Mutating a minibinder against a Thermoprotei PNKP phosphatase domain protein

The target is a polynucleotide kinase PNKP phosphatase domain-containing protein from Thermoprotei.

Target sequence: MVKAIVVDLDGVLFDVSERIRRCLEEVGVDDLSKADSKQRRRFWNLFLSPKYMYLDRPNLDVVAHVKLMKRSGYRIIIVTGRVEETQKYATLNQLRRYEIPVDEIYFRKKGDYRKDYELKLEVIRHLLDVGYEIEEVWDDSERVIEALKNILPNTKLVLYRNPIAEYRVRGR

Starting binder, the first template: MSEIIVIDPDDPESWLKFVLRILKDLSSQSDKKEEFQQLIAEIEDLLKRFRNGEDQEKAMKEREKLKKKVTKVFQ

The predicted pose of the binder on its target:
Amino acid sequence: MVKAIVVDLDGVLFDVSERIRRCLEEVGVDDLSKADSKQRRRFWNLFLSPKYMYLDRPNLDVVAHVKLMKRSGYRIIIVTGRVEETQKYATLNQLRRYEIPVDEIYFRKKGDYRKDYELKLEVIRHLLDVGYEIEEVWDDSERVIEALKNILPNTKLVLYRNPIAEYRVRGR
Amino acid sequence: MSEIIVIDPDDPESWLKFVLRILKDLSSQSDKKEEFQQLIAEIEDLLKRFRNGEDQEKAMKEREKLKKKVTKVFQ
Repeated sequence: MVKAIVVDLDGVLFDVSERIRRCLEEVGVDDLSKADSKQRRRFWNLFLSPKYMYLDRPNLDVVAHVKLMKRSGYRIIIVTGRVEETQKYATLNQLRRYEIPVDEIYFRKKGDYRKDYELKLEVIRHLLDVGYEIEEVWDDSERVIEALKNILPNTKLVLYRNPIAEYRVRGR
Repeated sequence: MSEIIVIDPDDPESWLKFVLRILKDLSSQSDKKEEFQQLIAEIEDLLKRFRNGEDQEKAMKEREKLKKKVTKVFQ
């Protein structure tokens, strides 16, 4: 049985608060809850592009944990809502730059508008089917953690709240 | 048995417990042993104060200072 941990990127391995702030600034709103439908669409187009990803910074506490788990023999599997077609290259550069170990990475496909928990549930089922024993799942979404409770009874489910909560993007 | 662990800025202990485990593992590697041991002691003291319910405002202030120290060590 191969042991693994599953880790999210935005809000977990990376603090994306500056990317959020810059996208809001460009769209012209203080908070996404105040945006109309066009402003929200513009925000997501910017946020899910590579344009402002250079502003992301790693959460060094999470990176340290992931490195320790890798040294302990766990495979490091990233499952992210980032869009493969627009964000993969920038993502791989970030992982290389900050020396974050990764064995497998699963992205959202462009045009796949399912909610994060639906996508992540599908990936988790796939990992179980191929024979992984998942020790931990790290996510910043209560909805994701709740969805996984029923299928991962022997897994530590870690809800990681970004300490910079004022910039957290609702509904992810 | 599924375990849910929350690391939440509104929970004064959760982040400290998380970081404490990391620092203990790193301390066993010895090339920064003194620095890690000092941080471990500070974190253990702060956790005790949160559990005892004493000086909560002061303890939260000290937690924020500790975040800066820990971040430097992880760099």

All structures here are predicted, and each effect on binding is a computed judgment of the modelled interface rather than a measurement.

The first variant, p.Ile5Phe with p.Phe74Tyr, is predicted to be tolerated, and the template stays. Binder residue 5 hydrogen-bonds to the target's Leu157 and Leu159 through its backbone, which may explain why a larger side chain is acceptable. The pose shifts, and binder residue 74 leaves target Leu60, Asp61 and Ala64 for Leu68 and Arg71.

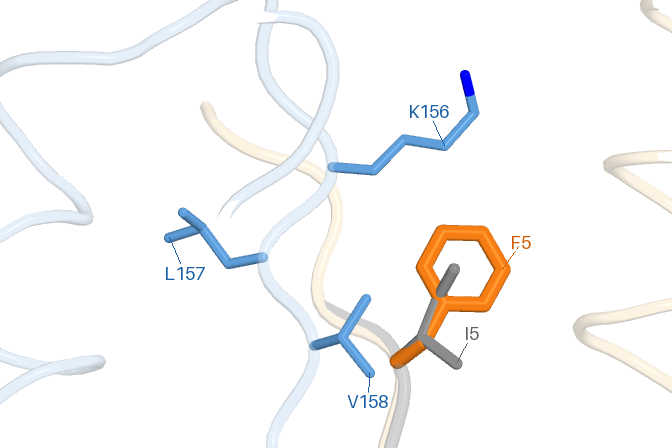
Binder p.Ile5Phe, old side chain gray and new orange, with target Lys156, Leu157 and Val158 in blue. Here and below, any dashes link polar atoms that lie close in one sampled model; a bond that most other predictions lack is treated as absent in the text.

With p.Ser2Asn and p.Phe74Trp, computed binding goes down. The binder's Asn2 adds hydrogen bonds to the target backbone at Lys149 and Leu152, and its Trp74 keeps the neighbors phenylalanine had. Binder Pro9 loses touch with target Pro163, but overall the contacts do not explain the loss.

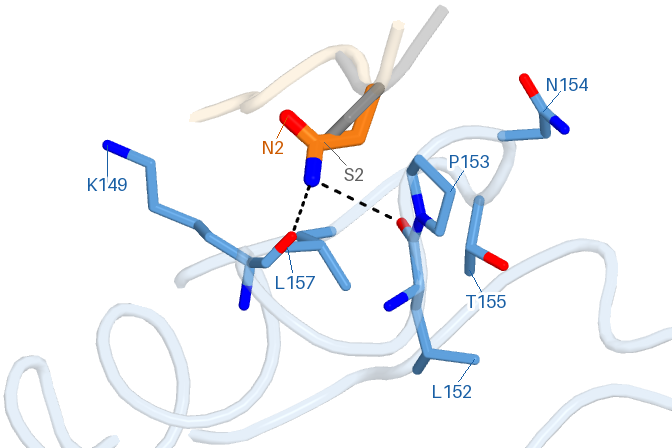
Binder p.Ser2Asn near target Lys149, Leu152 and Pro153.

Combining p.Ile4Ala, p.Ile7Val, p.Arg21Glu and p.Phe74Leu gives a large predicted loss. Binder Ala4 scarcely reaches target Ile145, Lys149 and Leu157, where isoleucine rested, and binder Val7 trades target Trp138 for Val158. The pose shifts and a backbone hydrogen bond to target Leu157 disappears. Shortening both strand side chains plausibly leaves too little nonpolar surface buried.

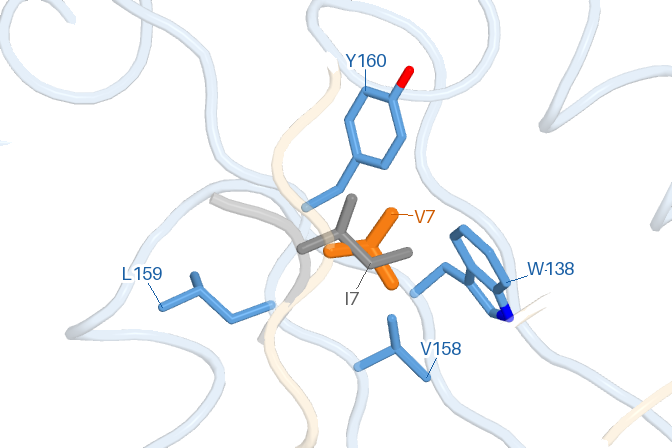
Binder p.Ile7Val near target Trp138, Val158 and Tyr160.

The pair p.Ile7His and p.Phe18Glu is strongly disfavored by the calculation. In the template, both original side chains lie against the target's Trp138. The variant cannot be placed reliably, so its contacts are unknown, but two polar replacements may suit that aromatic patch poorly.

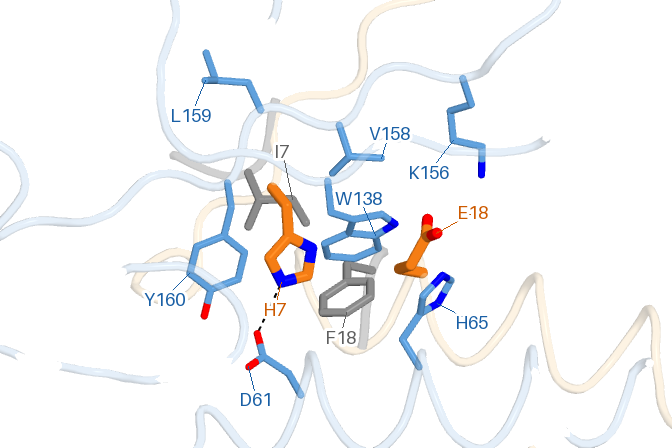
Binder p.Ile7His and p.Phe18Glu with target Asp61, His65, Trp138 and Tyr160.

A variant carrying p.Val6Glu, p.Ile7Phe, p.Asp8Asn and p.Arg21Tyr is predicted to be severely damaging. No dependable arrangement emerges. The mutations put a charge where binder Val6 met target Leu159, enlarge binder residue 7, and remove the charge that paired binder Asp8 with target Arg161. Any of these could contribute.

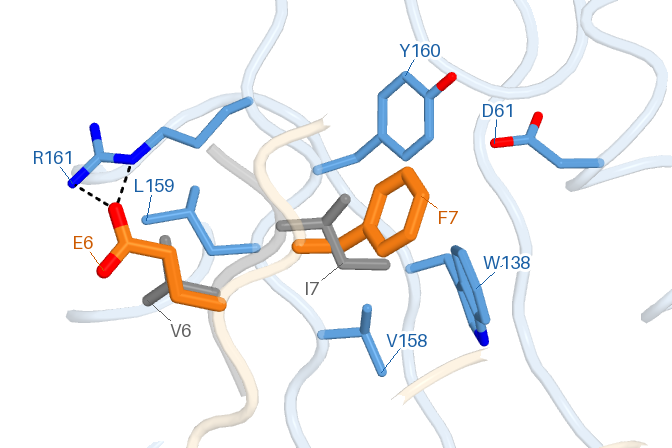
Binder p.Ile7Phe and p.Val6Glu with target Trp138, Leu159 and Arg161.

After p.Glu3Arg and p.Val6Trp, the modelled interaction gets weaker. Binder Arg3 retains the backbone hydrogen bond to target Leu157, while binder Trp6 still covers target Leu159 and also reaches Glu142. The contacts offer no clear cause.

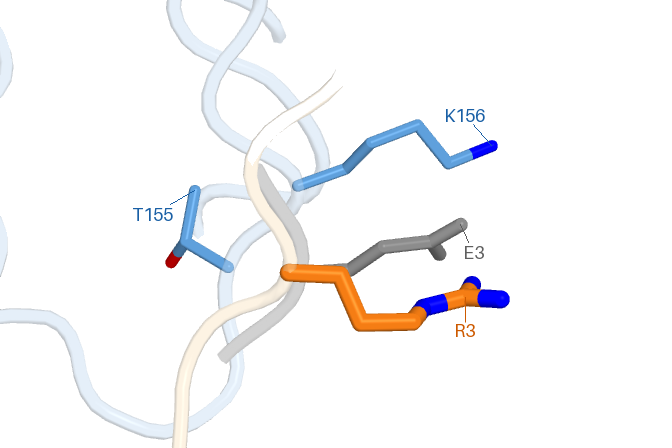
Binder p.Glu3Arg beside target Thr155 and Lys156.

Together, p.Ile5Val and p.Thr71Asp are predicted to be advantageous, and this variant becomes the template. Binder Val5, a branched residue well suited to strands, preserves the backbone pairing and the contact with target Lys156. On the binder's third helix, Asp71 settles against target Leu60, which threonine only grazed. Binder Ser2 and Glu3 also gain contacts, so the benefit may come from closer seating in both regions.

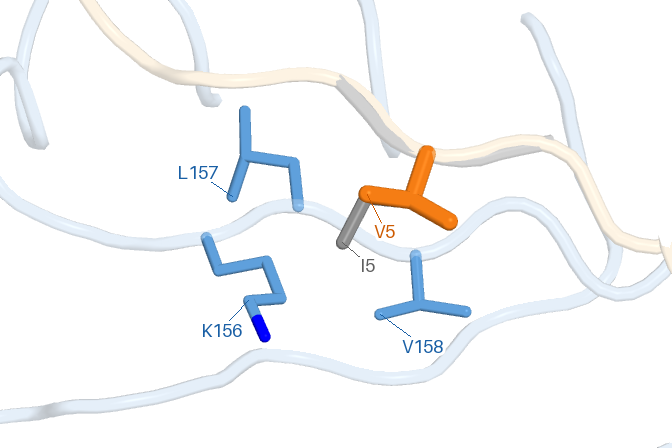
Binder p.Ile5Val beside target Lys156, Leu157 and Val158.

The set p.Ile4Val, p.Ser28Lys, p.Gln29Glu and p.Phe74Leu brings a predicted gain, and all four enter the template. On the binder's first helix, Glu29 turns a hydrogen bond with target Arg71 into a salt bridge, a plausible but untested source of the gain. Binder Val4 reaches target Ile145, Lys149 and Leu157, as alanine hardly could. Binder Leu74 takes over phenylalanine's site on target Leu60, Asp61 and Ala64, while binder Lys28 has no lasting partner.

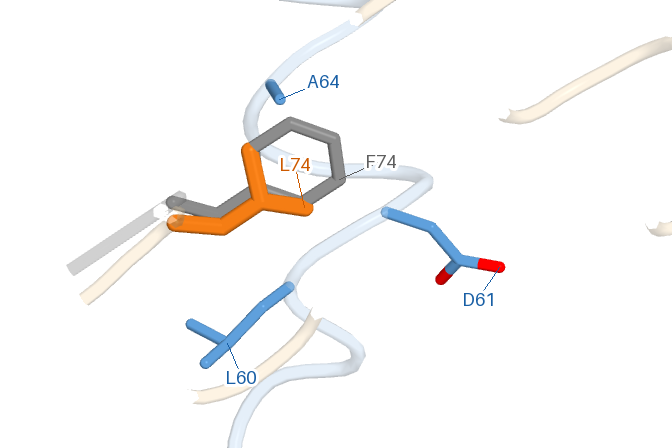
Binder p.Phe74Leu with target Leu60, Asp61 and Ala64.

Introducing p.Phe18Asp and p.Gln75Arg leaves computed binding about level, so neither is kept. Binder Asp18 gives up target His65 and Trp138 and sits near the like-charged Asp61, and binder Asp8 loses its salt bridge. Binder residue 75 remains peripheral. A new hydrogen bond from binder Arg21 to target His65 may compensate, though the contacts do not readily explain such tolerance.

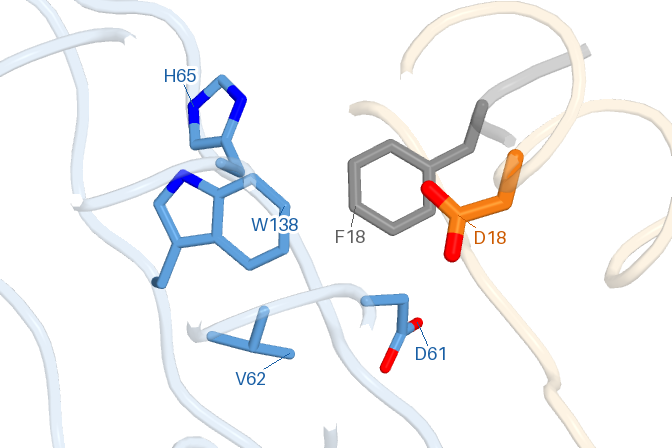
Binder p.Phe18Asp with target Asp61, His65 and Trp138.

The mutations p.Ile22Val and p.Asp25Asn, both in the first helix, are predicted to be tolerated, leaving the template unchanged. Binder Val22 only brushes the target helix where isoleucine leaned on its Asp61. Binder Asn25 meets target Leu68 as aspartate did, suggesting that this contact needs no charge.

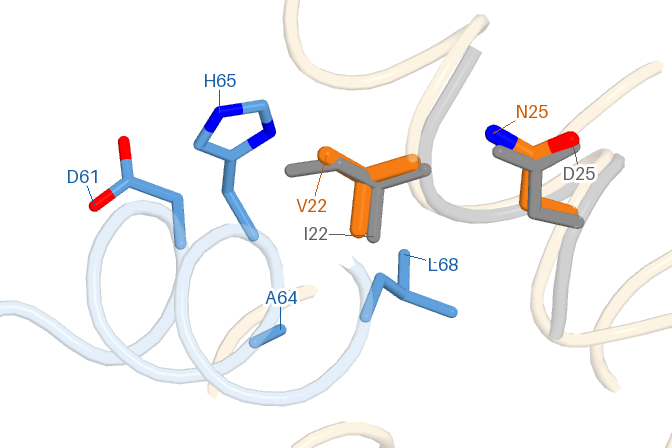
Binder p.Ile22Val and p.Asp25Asn with target Asp61, Ala64, His65 and Leu68.

With p.Ser2Asn, p.Pro9Leu and p.Phe18Arg, computed binding goes down sharply. The binder's Asn2 and Leu9 both add contacts, but its Arg18 loses target Asp61 and His65, keeping only Trp138, and binder Val4 comes away from target Ile145 and Lys149. The lost packing may outweigh the additions.

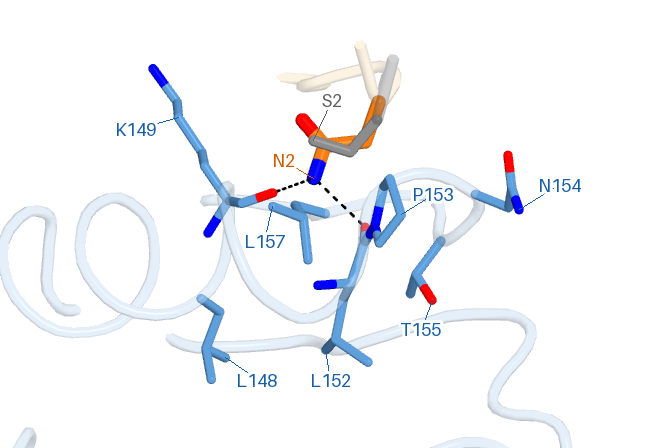
Binder p.Ser2Asn near target Lys149, Leu152, Pro153 and Leu157.

The combination p.Ser2Gln, p.Val6Asp, p.Ile7Pro and p.Ile22Gln produces a large predicted loss. The modelled placement is too uncertain to read. In the template, binder Ile7 forms backbone hydrogen bonds with target Leu159 and Arg161. Proline lacks the amide hydrogen such pairing needs, and aspartate is a poor strand former, so disruption of the binder's strand is a reasonable inference.

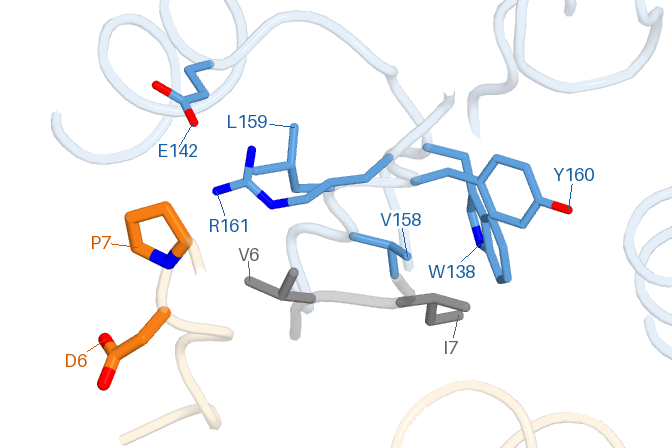
Binder p.Ile7Pro and p.Val6Asp, laid onto the template's pose, with target Trp138, Leu159 and Arg161.

For p.Val4Leu, p.Pro9Gly, p.Asp25Asn and p.Asp71Asn, the calculation shows little change, and the template stands. Binder Leu4 retains only target Leu157, binder Asn71 eases off target Leu60, and binder Asn25 stays on target Leu68. Binder Gly9 gains a backbone hydrogen bond to target Arg161, perhaps offsetting the reduced packing.

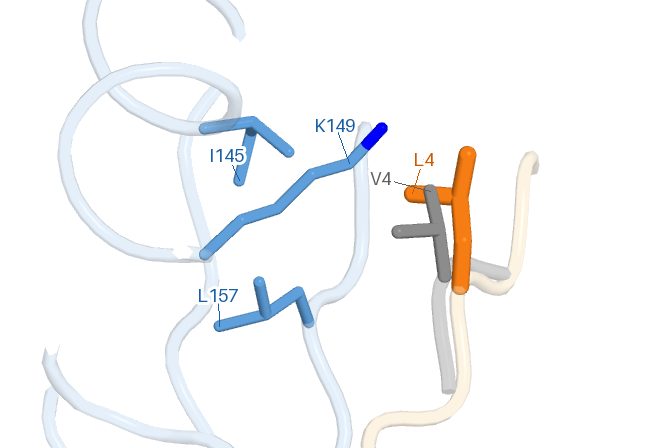
Binder p.Val4Leu with target Ile145, Lys149 and Leu157.

With p.Glu3Asn, p.Pro9Leu and p.Ile22Leu, the modelled interaction gets stronger, and all three join the template. Binder Asn3 keeps its backbone pairing and adds hydrogen bonds to the target backbone at Leu152, Pro153 and Thr155. Its amide can donate such bonds, which a charged glutamate side chain cannot. Binder Leu9 lies against target Tyr160 and, like glycine, bonds to the backbone of target Arg161. Binder Leu22 extends its contact from target Asp61 to Ala64 and His65. Each could contribute.

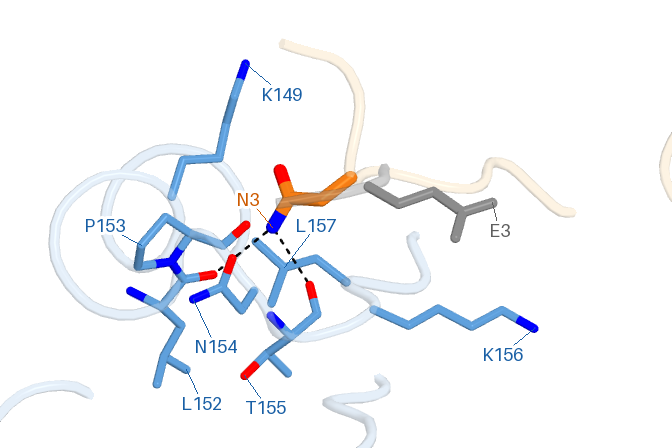
Binder p.Glu3Asn near target Leu152, Pro153, Thr155 and Leu157.

The pair p.Leu22Ala and p.Leu74Glu is predicted to be highly damaging. No trustworthy complex results. Both binder leucines covered the target helix around Asp61 and Ala64. Shrinking one and making the other acidic probably strips away nonpolar contact and brings a repelling charge toward target Asp61.

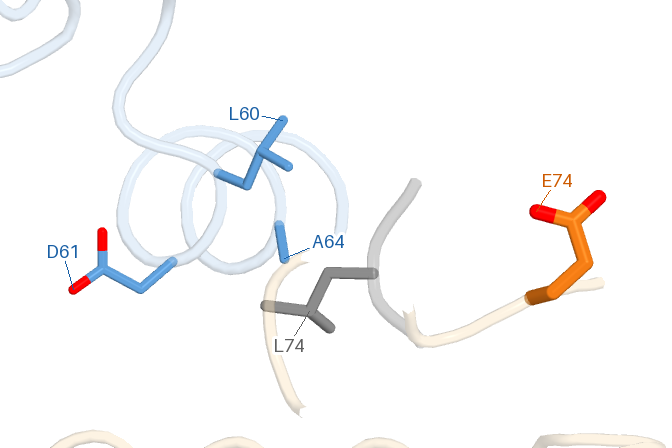
Binder p.Leu74Glu, laid onto the template's pose, with target Leu60, Asp61 and Ala64.

A variant with p.Ile7Leu and p.Leu9Arg is disfavored by the calculation. Binder Leu7 keeps isoleucine's partners, whereas binder Arg9 moves to target Pro163, abandoning target Tyr160 and the backbone bond to Arg161. Binder Asn3 also loses its bond to target Pro153. These losses may explain the drop, though leucine's different shape at binder position 7 could matter too.

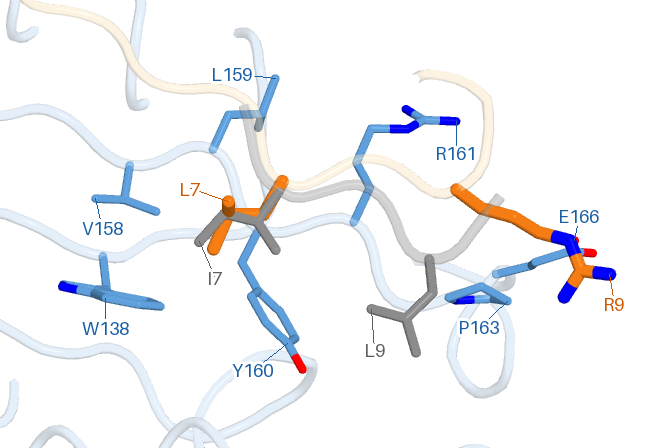
Binder p.Ile7Leu and p.Leu9Arg with target Trp138, Tyr160, Arg161 and Pro163.

The best design overall carries p.Glu3Asn, p.Ile4Val, p.Ile5Val, p.Pro9Leu, p.Ile22Leu, p.Ser28Lys, p.Gln29Glu, p.Thr71Asp and p.Phe74Leu. It shows a large predicted gain over the starting binder, and its interface is modelled with confidence.

Final sequence: MSNVVVIDLDDPESWLKFVLRLLKDLSKESDKKEEFQQLIAEIEDLLKRFRNGEDQEKAMKEREKLKKKVDKVLQ

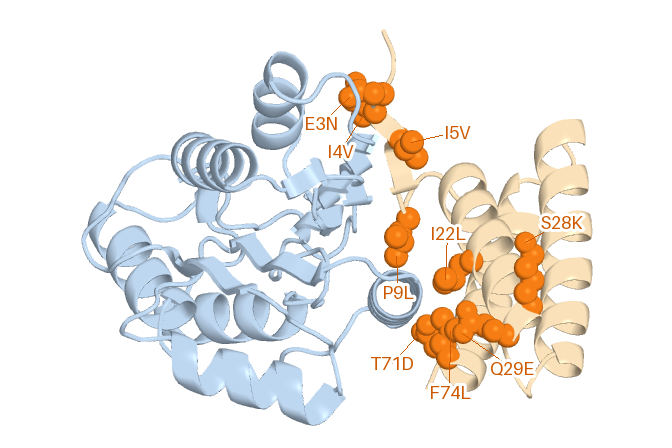
The final complex, target pale blue and binder pale orange, with side chains that differ from the start as orange spheres.

The predictions favor a binder whose residues 3 to 9 pair, backbone to backbone, with the target strand from Leu157 to Arg161. Along that binder segment they favor asparagine at 3, an aliphatic side chain larger than alanine at 4, a nonpolar one at 5, valine at 6, isoleucine at 7 against target Trp138, and leucine at 9. Facing the target helix from Leu60 to Arg71, they favor sizeable nonpolar residues such as leucine at binder positions 22 and 74, aspartate at 71, and glutamate at 29 to pair with target Arg71. Binder Phe18 spans both surfaces, although one variant tolerates aspartate there.

The predictions argue against proline or polar replacements at binder positions 6 and 7, and against a small residue at 22 combined with an acid at 74. Every variant that replaces binder Ser2, Val6 or Ile7 is disfavored, even when it adds contacts. Since no mutation is tested alone, these preferences are inferences from combinations.